# Substitutions in an antibody Fv against a bacterial methyltransferase

The starting design was an antibody Fv modelled against a bacterial type 12 methyltransferase, possibly a single domain of it. Every structure and binding effect described here was computed, not measured.

Target sequence: MVDALPLRPGMRVIEIGRGPGAMAREIAARIGEGHVLAVDRSATAVKQAEAGCAAEIAAGRMSVREASAEDFALLPGEAPYDLAVAIRVGAFDGRFPAAGEQARPRLRAALVPGGKLYIDGGDPLREFPLSQ

Starting design: VH: QVQLVQSGAEVKKPGASVKVSCKAFGYTFTNYFIHWVRQAPGQGLEWVGWINPKYGKTRYAQKFQGRVTMTRDTSISTAYMELSRLRSDDTAVYYCARLVPFPGPTGFGYWGQGTMVTVSS VL: DIQMTQSPSSVSASVGDRVTIACQASQSIYNQLNWYQQRPGKAPQLLIYKASTLQSGVPSRFSGSGSGTDFTLTINSLQPEDFATYYCQQSRSSPRTFGGGTKLEIK

This is the structural model for those sequences.
Amino acid sequence: MVDALPLRPGMRVIEIGRGPGAMAREIAARIGEGHVLAVDRSATAVKQAEAGCAAEIAAGRMSVREASAEDFALLPGEAPYDLAVAIRVGAFDGRFPAAGEQARPRLRAALVPGGKLYIDGGDPLREFPLSQ
Amino acid sequence: QVQLVQSGAEVKKPGASVKVSCKAFGYTFTNYFIHWVRQAPGQGLEWVGWINPKYGKTRYAQKFQGRVTMTRDTSISTAYMELSRLRSDDTAVYYCARLVPFPGPTGFGYWGQGTMVTVSS
Amino acid sequence: DIQMTQSPSSVSASVGDRVTIACQASQSIYNQLNWYQQRPGKAPQLLIYKASTLQSGVPSRFSGSGSGTDFTLTINSLQPEDFATYYCQQSRSSPRTFGGGTKLEIK
């Protein structure tokens, strides 16, 4: 799964959903000195990620934020991200398409020009269009 | 207190190799990359590369690819940079450095004292 | 690679003066710009990261501003210990690249 992402050293990456941060940690290991923001709507998932990724967070390679994709916005002074990934997230996998439509402009605004959202359901990943 | 202590000055002839060490104190060595930066006399700063001490993964500036090797020994919290096939324009002070711990890429908040490498015939 | 251009290459000023140093990136680096001070014979020291965030222990007379491609380091009320060379550095893209430096001489 992570091997299918077009990761480059130094990238800024948003991971949406996916619980205690295992994928975010693996991404952080691949991008080196970049940054991974793990976003989850669940306060429980955020606490689990904070505990499981304490070393990465202390080093500044990872941060965790309680937020939904449809309400997401960069913090003041936060640089945009190079790519986003969401695995088995209902907003993007067909389960909650209205949430996906609300999230589309939010993620477009949080990414650099040409930045992409990758989701499950491809080989093994596919692009979720943000320009529609 | 975070501290990076480097090996002493080296004098080398063209064609030789040099290996500079950087010993880390005051933090968990495997949690932070060690970067290497050099400065020729009277010149600016030039990034050479980094090593991730946890896994040993490295990234080098294209200019140094094929001539530089970065390694580490986690049992003694020490990073190494070896530069081969030395030329006179490799004469420089070589620094190791570490990032400030803050979300996202930051600046080099911690530096070694520098190691002068002089390449002369 | 992202090229960083600093200006001026040197400046002379008196104690108490306000000095500005410019840094320009060859493409947008957003706010991912760091400033260093290097005194003669010493390693560089981080002054500012993320364009405007002062590193711990840095006097408030130093400030950074800018985003995108154009950045400024400002020293208000110059002090004798501010004699040094100043470098900008981008941390947006690998490889990290530095500006050519600005030597500040105190009259």

Residues are numbered sequentially along each chain, not by an antibody scheme.

The Fv sat across several target loops and the end of a helix. Heavy-chain Asn31 and Tyr32 met the region of target Ala58, Ala59 and Arg61. Heavy-chain Phe33, His35 and Trp50 gathered around target Gly32 and Glu33, and CDR-H3 reached target Gly34, His35 and Gly60. CDR-L1 lay against target Gly77, Ala79, Pro80 and Val112, while arginines in CDR-L3 paired with target Glu33 and Asp82.

Each candidate made one substitution in the template, meaning the best design up to that point.

## 1. Heavy-chain Tyr32 to Leu

In CDR-H1, Tyr32 packed against target Ala59 and hydrogen-bonded to the backbone of target Ala58. With leucine in its place, the candidate was a better predicted binder and became the template.

Leucine gave up the hydrogen bond but stayed against Ala59, which heavy-chain Pro101 now touched too. Alanine offers only a small nonpolar surface, and a compact aliphatic side chain may have let both loops settle around it.

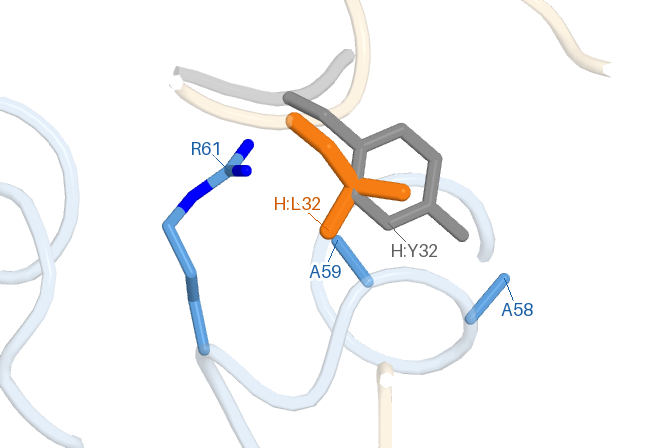
Heavy-chain Tyr32 to Leu, with the old side chain in gray, the new one in orange, and target Ala58, Ala59 and Arg61 in blue. These views use one predicted model apiece and draw its polar contacts as dashes; the description keeps to bonds found in a majority of the models.

## 2. Light-chain Arg96 to Ile

Arg96 of CDR-L3 lay along target Glu33 and formed a salt bridge with it. Substituting isoleucine was predicted to destabilize the complex severely.

The Fv could no longer be placed reliably on the target, so there were no new contacts to interpret. A short hydrocarbon cannot balance a carboxylate, which made the missing charge pair the likely cause.

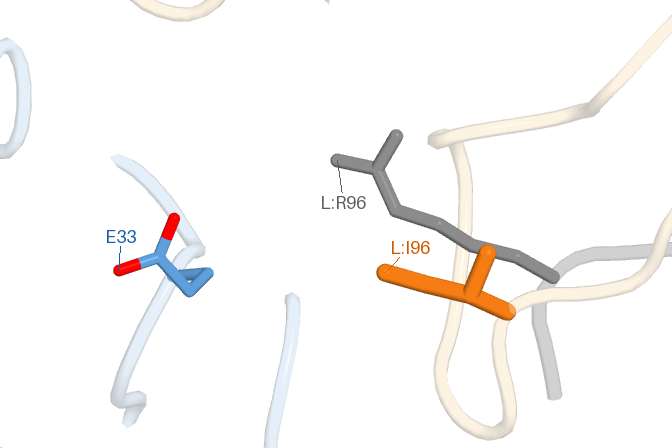
Light-chain Arg96 to Ile, shown with target Glu33.

## 3. Heavy-chain Phe102 to Lys

Phe102, in CDR-H3, only grazed target Gly60. The lysine candidate scored above the template and replaced it.

Lysine had equally little contact with Gly60, but the backbone of nearby heavy-chain Gly104 gained a hydrogen bond to target Arg12. The benefit may therefore have been indirect, through a small adjustment of the loop.

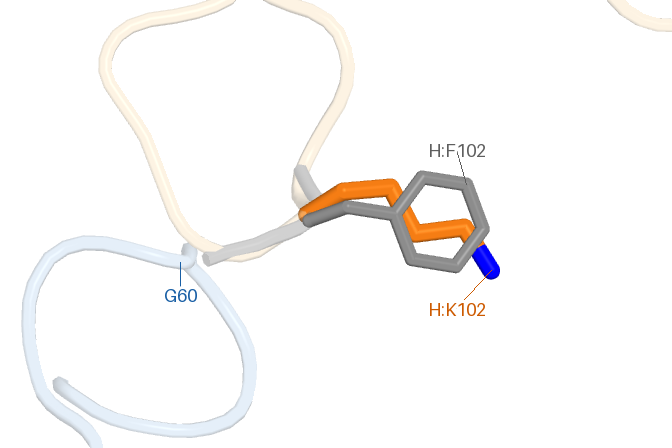
Heavy-chain Phe102 to Lys, near target Gly60.

## 4. Heavy-chain Lys57 to Phe

Phenylalanine replaced Lys57, a CDR-H2 residue that brushed target Arg30. This candidate was predicted to bind worse and was set aside.

The ring made only glancing contact with target Ala29. A hydrophobic group generally pays off when it is buried, and this one probably stayed exposed where lysine had been comfortable in water.

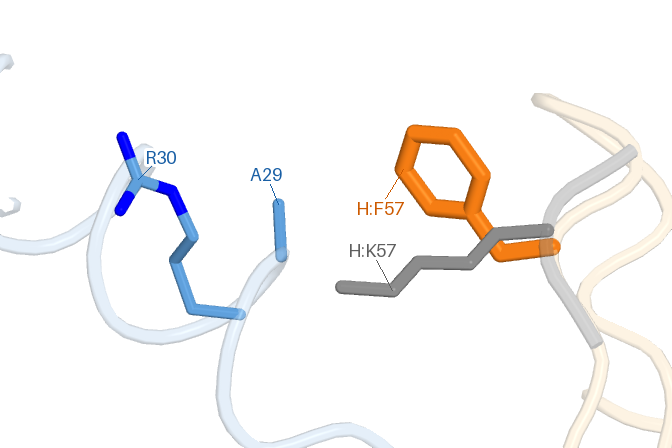
Heavy-chain Lys57 to Phe, with target Ala29 and Arg30.

## 5. Heavy-chain Pro105 to Lys

In the template, Pro105 of CDR-H3 rested against target Arg12. Changing it to lysine gave a poorer predicted binder.

Lysine hydrogen-bonded to the backbone of target Gly10 and touched target Gly34, while light-chain Gln32 settled against target Ala79. However, heavy-chain Gly104 lost its hydrogen bond to Arg12. Proline restricts backbone motion, and that restraint may have been worth more than the added contacts.

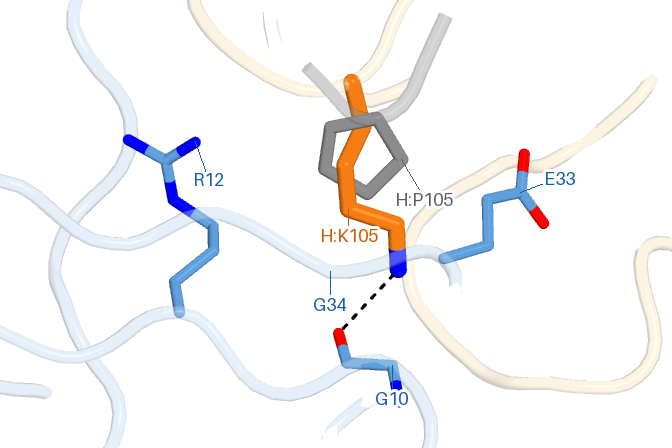
Heavy-chain Pro105 to Lys, among target Gly10, Arg12, Glu33 and Gly34.

## 6. Light-chain Ser94 to Arg

Ser94 in CDR-L3 made marginal contact with target Pro9. With arginine there, the candidate scored below the template.

Arginine packed against target Glu33 and formed a salt bridge with it, and light-chain Gln32 closed onto target Ala79. Meanwhile, heavy-chain Gly104 lost its hydrogen bonds to target Arg12 and Gly60. Glu33 already had a partner in light-chain Arg96, so another apparently added too little to offset the disturbance of CDR-H3.

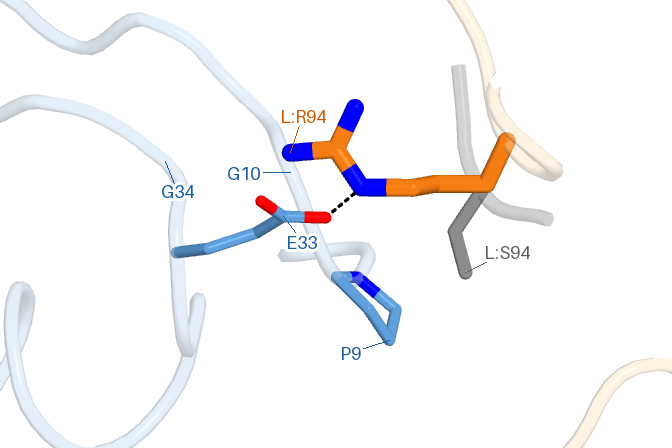
Light-chain Ser94 to Arg, with target Pro9, Gly10, Glu33 and Gly34.

## 7. Heavy-chain Pro105 to His

Pro105, still against target Arg12 in the template, was next changed to histidine. The substitution was predicted to destabilize the complex.

Histidine found no lasting contact with the target. Light-chain Gln32 again met target Ala79, but heavy-chain Gly104 lost its bonds to target Arg12 and Gly60. Both lysine and histidine had thus loosened the neighboring glycine, suggesting that proline helped position it.

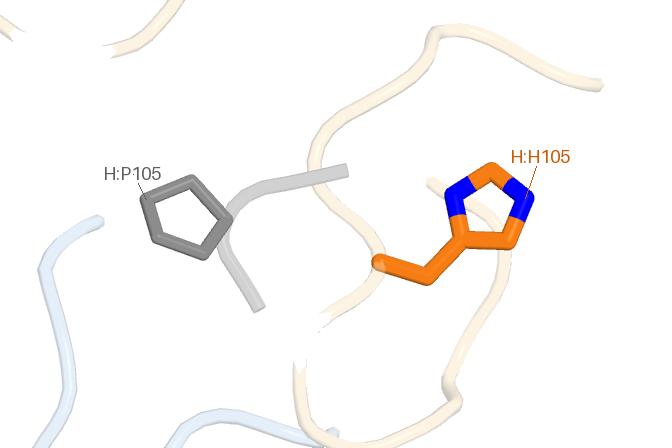
Heavy-chain Pro105 to His, with the old binder laid onto the new pose and no target residue near enough to draw.

## 8. Heavy-chain Gly104 to Asp

Gly104 of CDR-H3 used its backbone to hydrogen-bond with target Arg12, His35 and Gly60. The aspartate candidate was a far poorer predicted binder.

Aspartate formed a salt bridge with Arg12, and light-chain Gln32 packed against target Ala79, but the backbone bonds at position 104 disappeared. Glycine permits close approaches and backbone angles that other residues resist, so adding a side chain probably spoiled the fit despite the matching charge.

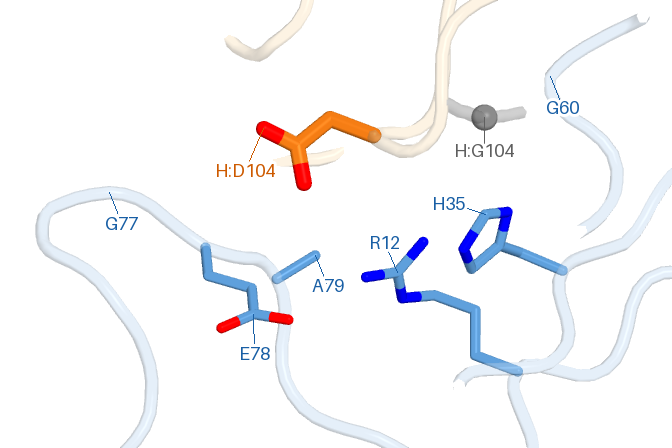
Heavy-chain Gly104 to Asp, with target residues including Arg12, His35 and Gly60.

## 9. Heavy-chain Pro101 to Tyr

Tyrosine took the place of Pro101, the CDR-H3 residue lying against target Ala59. The result scored far below the template.

No dependable bound arrangement emerged, so contacts could not explain the drop. The large ring may have crowded the helix end, or the loop may have needed proline's stiffness.

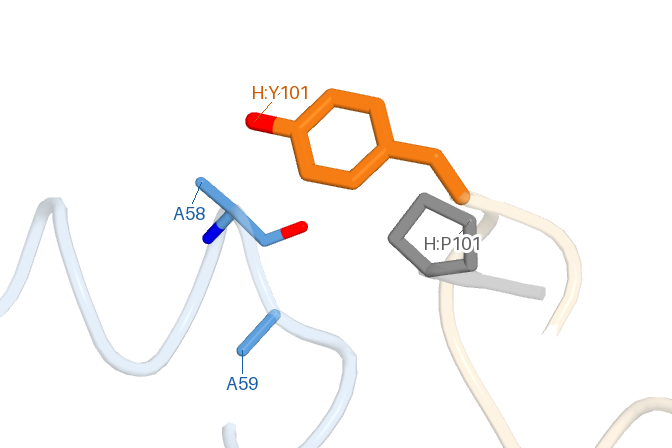
Heavy-chain Pro101 to Tyr, shown with target Ala58 and Ala59.

## 10. Heavy-chain Leu32 to Trp

The leucine adopted earlier in CDR-H1 contacted target Ala59. With tryptophan instead, the Fv was predicted to bind much worse.

Tryptophan covered both target Ala58 and Ala59, and light-chain Gln32 met target Ala79, yet heavy-chain Gly104 lost its bond to target Arg12. Leucine had now outscored both tyrosine and tryptophan, which suggested that aromatic bulk here interfered with the seating of neighboring loops.

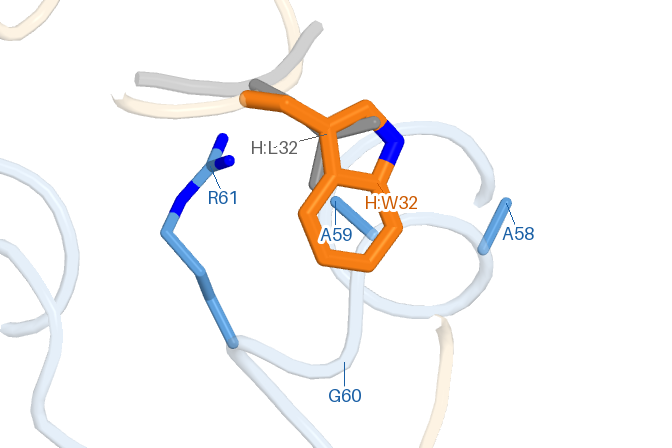
Heavy-chain Leu32 to Trp, beside target Ala58, Ala59, Gly60 and Arg61.

## 11. Light-chain Arg92 to Ser

Arg92 in CDR-L3 formed a salt bridge with target Asp82. Shortening it to serine was predicted to destabilize the complex greatly.

The modelling left the position of the Fv uncertain. Serine has neither the reach nor the charge of arginine, so the substitution probably removed an anchor.

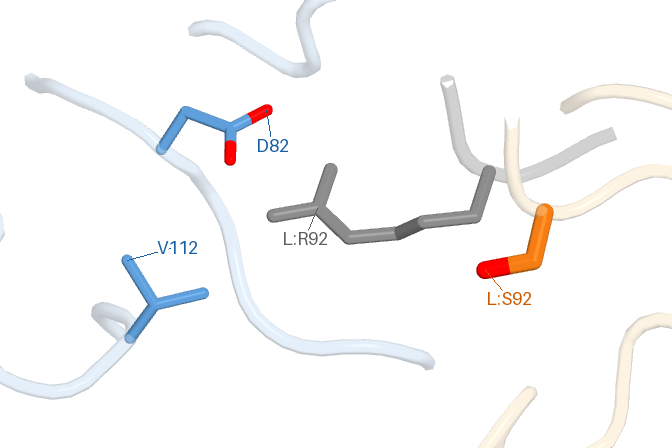
Light-chain Arg92 to Ser, with target Asp82 and Val112.

## 12. Light-chain Gln32 to Leu

In the template, Gln32 of CDR-L1 only skimmed target Arg12 and Ala79. Leucine at this position was predicted to stabilize the complex, and it was carried forward alongside heavy-chain Leu32 and Lys102.

The new side chain packed against Ala79. Leucine is close to glutamine in size but has no amide needing hydrogen-bond partners, which probably made it a better neighbor for alanine's methyl group.

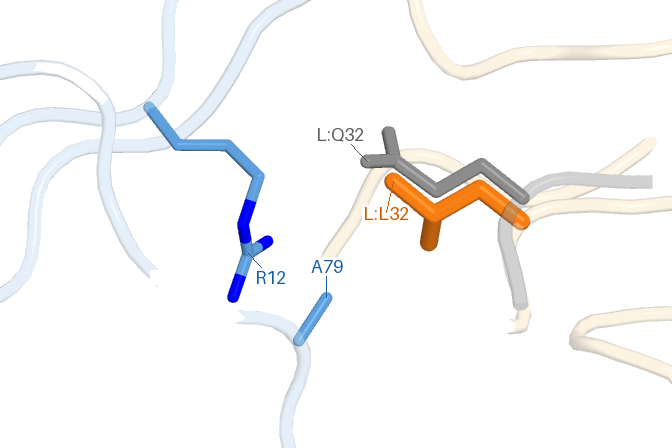
Light-chain Gln32 to Leu, near target Arg12 and Ala79.

## 13. Light-chain Leu32 to Arg

That same leucine, resting on target Ala79, was then exchanged for arginine. The candidate scored far below the new template.

Arginine brought its positive charge close to target Arg12. Heavy-chain Asn31, His35 and Pro103 gained contacts, while heavy-chain Trp50 left target Gly32 and light-chain Ser94 left target Pro9. Repulsion between like charges plausibly shifted the Fv into a less favorable position.

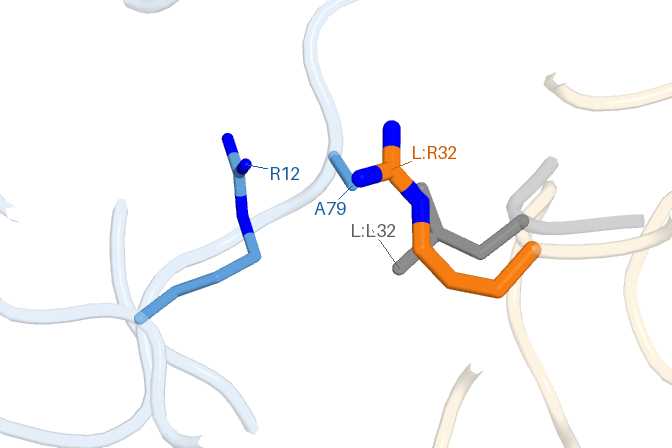
Light-chain Leu32 to Arg, near target Arg12 and Ala79.

## 14. Heavy-chain Pro101 to Phe

Pro101 still lay against target Ala59 when phenylalanine replaced it. This produced a much poorer predicted binder.

The ring kept the Ala59 contact, and hydrogen bonds appeared between heavy-chain Asn31 and target Arg61 and between light-chain Arg96 and the backbone of target Glu33. However, heavy-chain Phe33, Trp50 and Gly104 lost their respective contacts with target Arg61, Gly32 and Arg12. As with tyrosine, extra bulk or lost rigidity probably unsettled the loop.

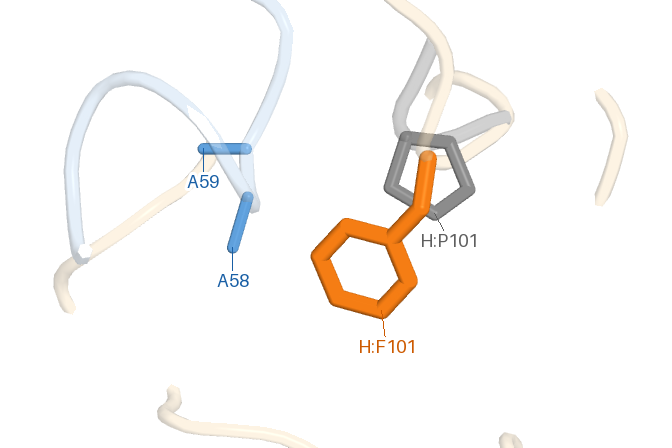
Heavy-chain Pro101 to Phe, beside target Ala58 and Ala59.

## 15. Light-chain Arg92 to Tyr

Tyrosine was substituted for Arg92, the salt-bridge partner of target Asp82. The candidate was predicted to bind far worse, and the template stood.

Tyrosine reached Asp82 and hydrogen-bonded to it, but offered no opposing charge. Taken with the serine result, this implied that a neutral hydroxyl could not stand in for the ion pair.

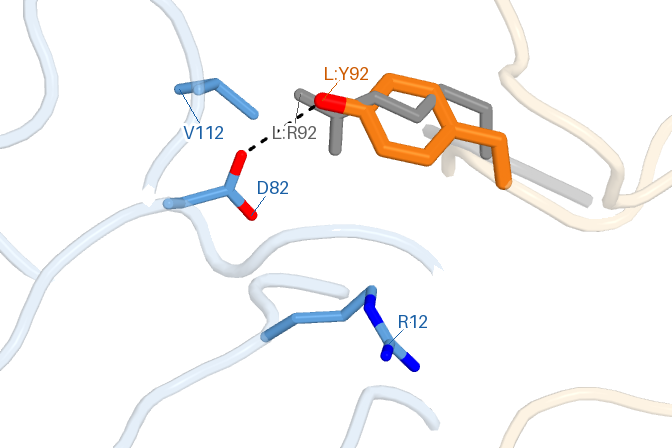
Light-chain Arg92 to Tyr, with target Arg12, Asp82 and Val112.

## The final design and what the predictions favored

The best design combined heavy-chain Tyr32 to Leu, heavy-chain Phe102 to Lys and light-chain Gln32 to Leu. It was a far better predicted binder than the starting design, and its interface was modelled with confidence.

Final design: VH: QVQLVQSGAEVKKPGASVKVSCKAFGYTFTNLFIHWVRQAPGQGLEWVGWINPKYGKTRYAQKFQGRVTMTRDTSISTAYMELSRLRSDDTAVYYCARLVPKPGPTGFGYWGQGTMVTVSS VL: DIQMTQSPSSVSASVGDRVTIACQASQSIYNLLNWYQQRPGKAPQLLIYKASTLQSGVPSRFSGSGSGTDFTLTINSLQPEDFATYYCQQSRSSPRTFGGGTKLEIK

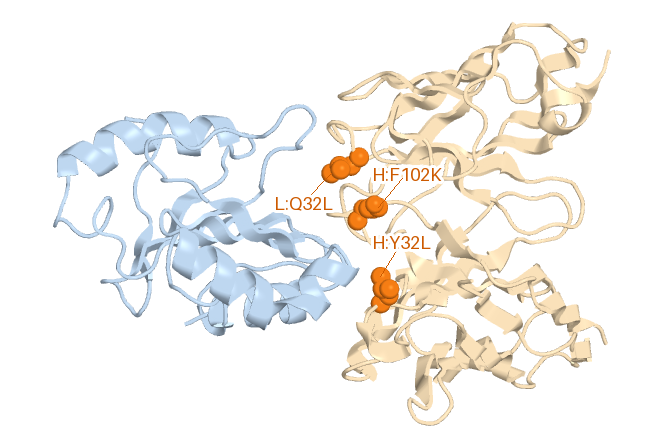
The whole final complex, with the target in pale blue, the binder in pale orange and the side chains that differ from the start as orange spheres.

The predictions favored long, positive side chains opposite the target's acidic residues: light-chain Arg92 for Asp82 and light-chain Arg96 for Glu33. They also favored glycine at heavy-chain 104, whose backbone bonded to target Arg12, His35 and Gly60, with prolines at heavy-chain 101 and 105 probably holding the loop in shape.

The target's alanines were best met by medium-sized aliphatic residues, heavy-chain Leu32 on Ala59 and light-chain Leu32 on Ala79. At heavy-chain 57 and 102, on the fringe of the interface, lysine was preferred to phenylalanine. Heavy-chain Phe33 and Trp50 and light-chain Tyr30 supplied aromatic packing, though no alternatives were tried there.

The predictions argued against aromatic bulk at heavy-chain 32 and 101, positive charge at light-chain 32 beside target Arg12, and any new salt bridge that came at the expense of the backbone hydrogen bonds of CDR-H3.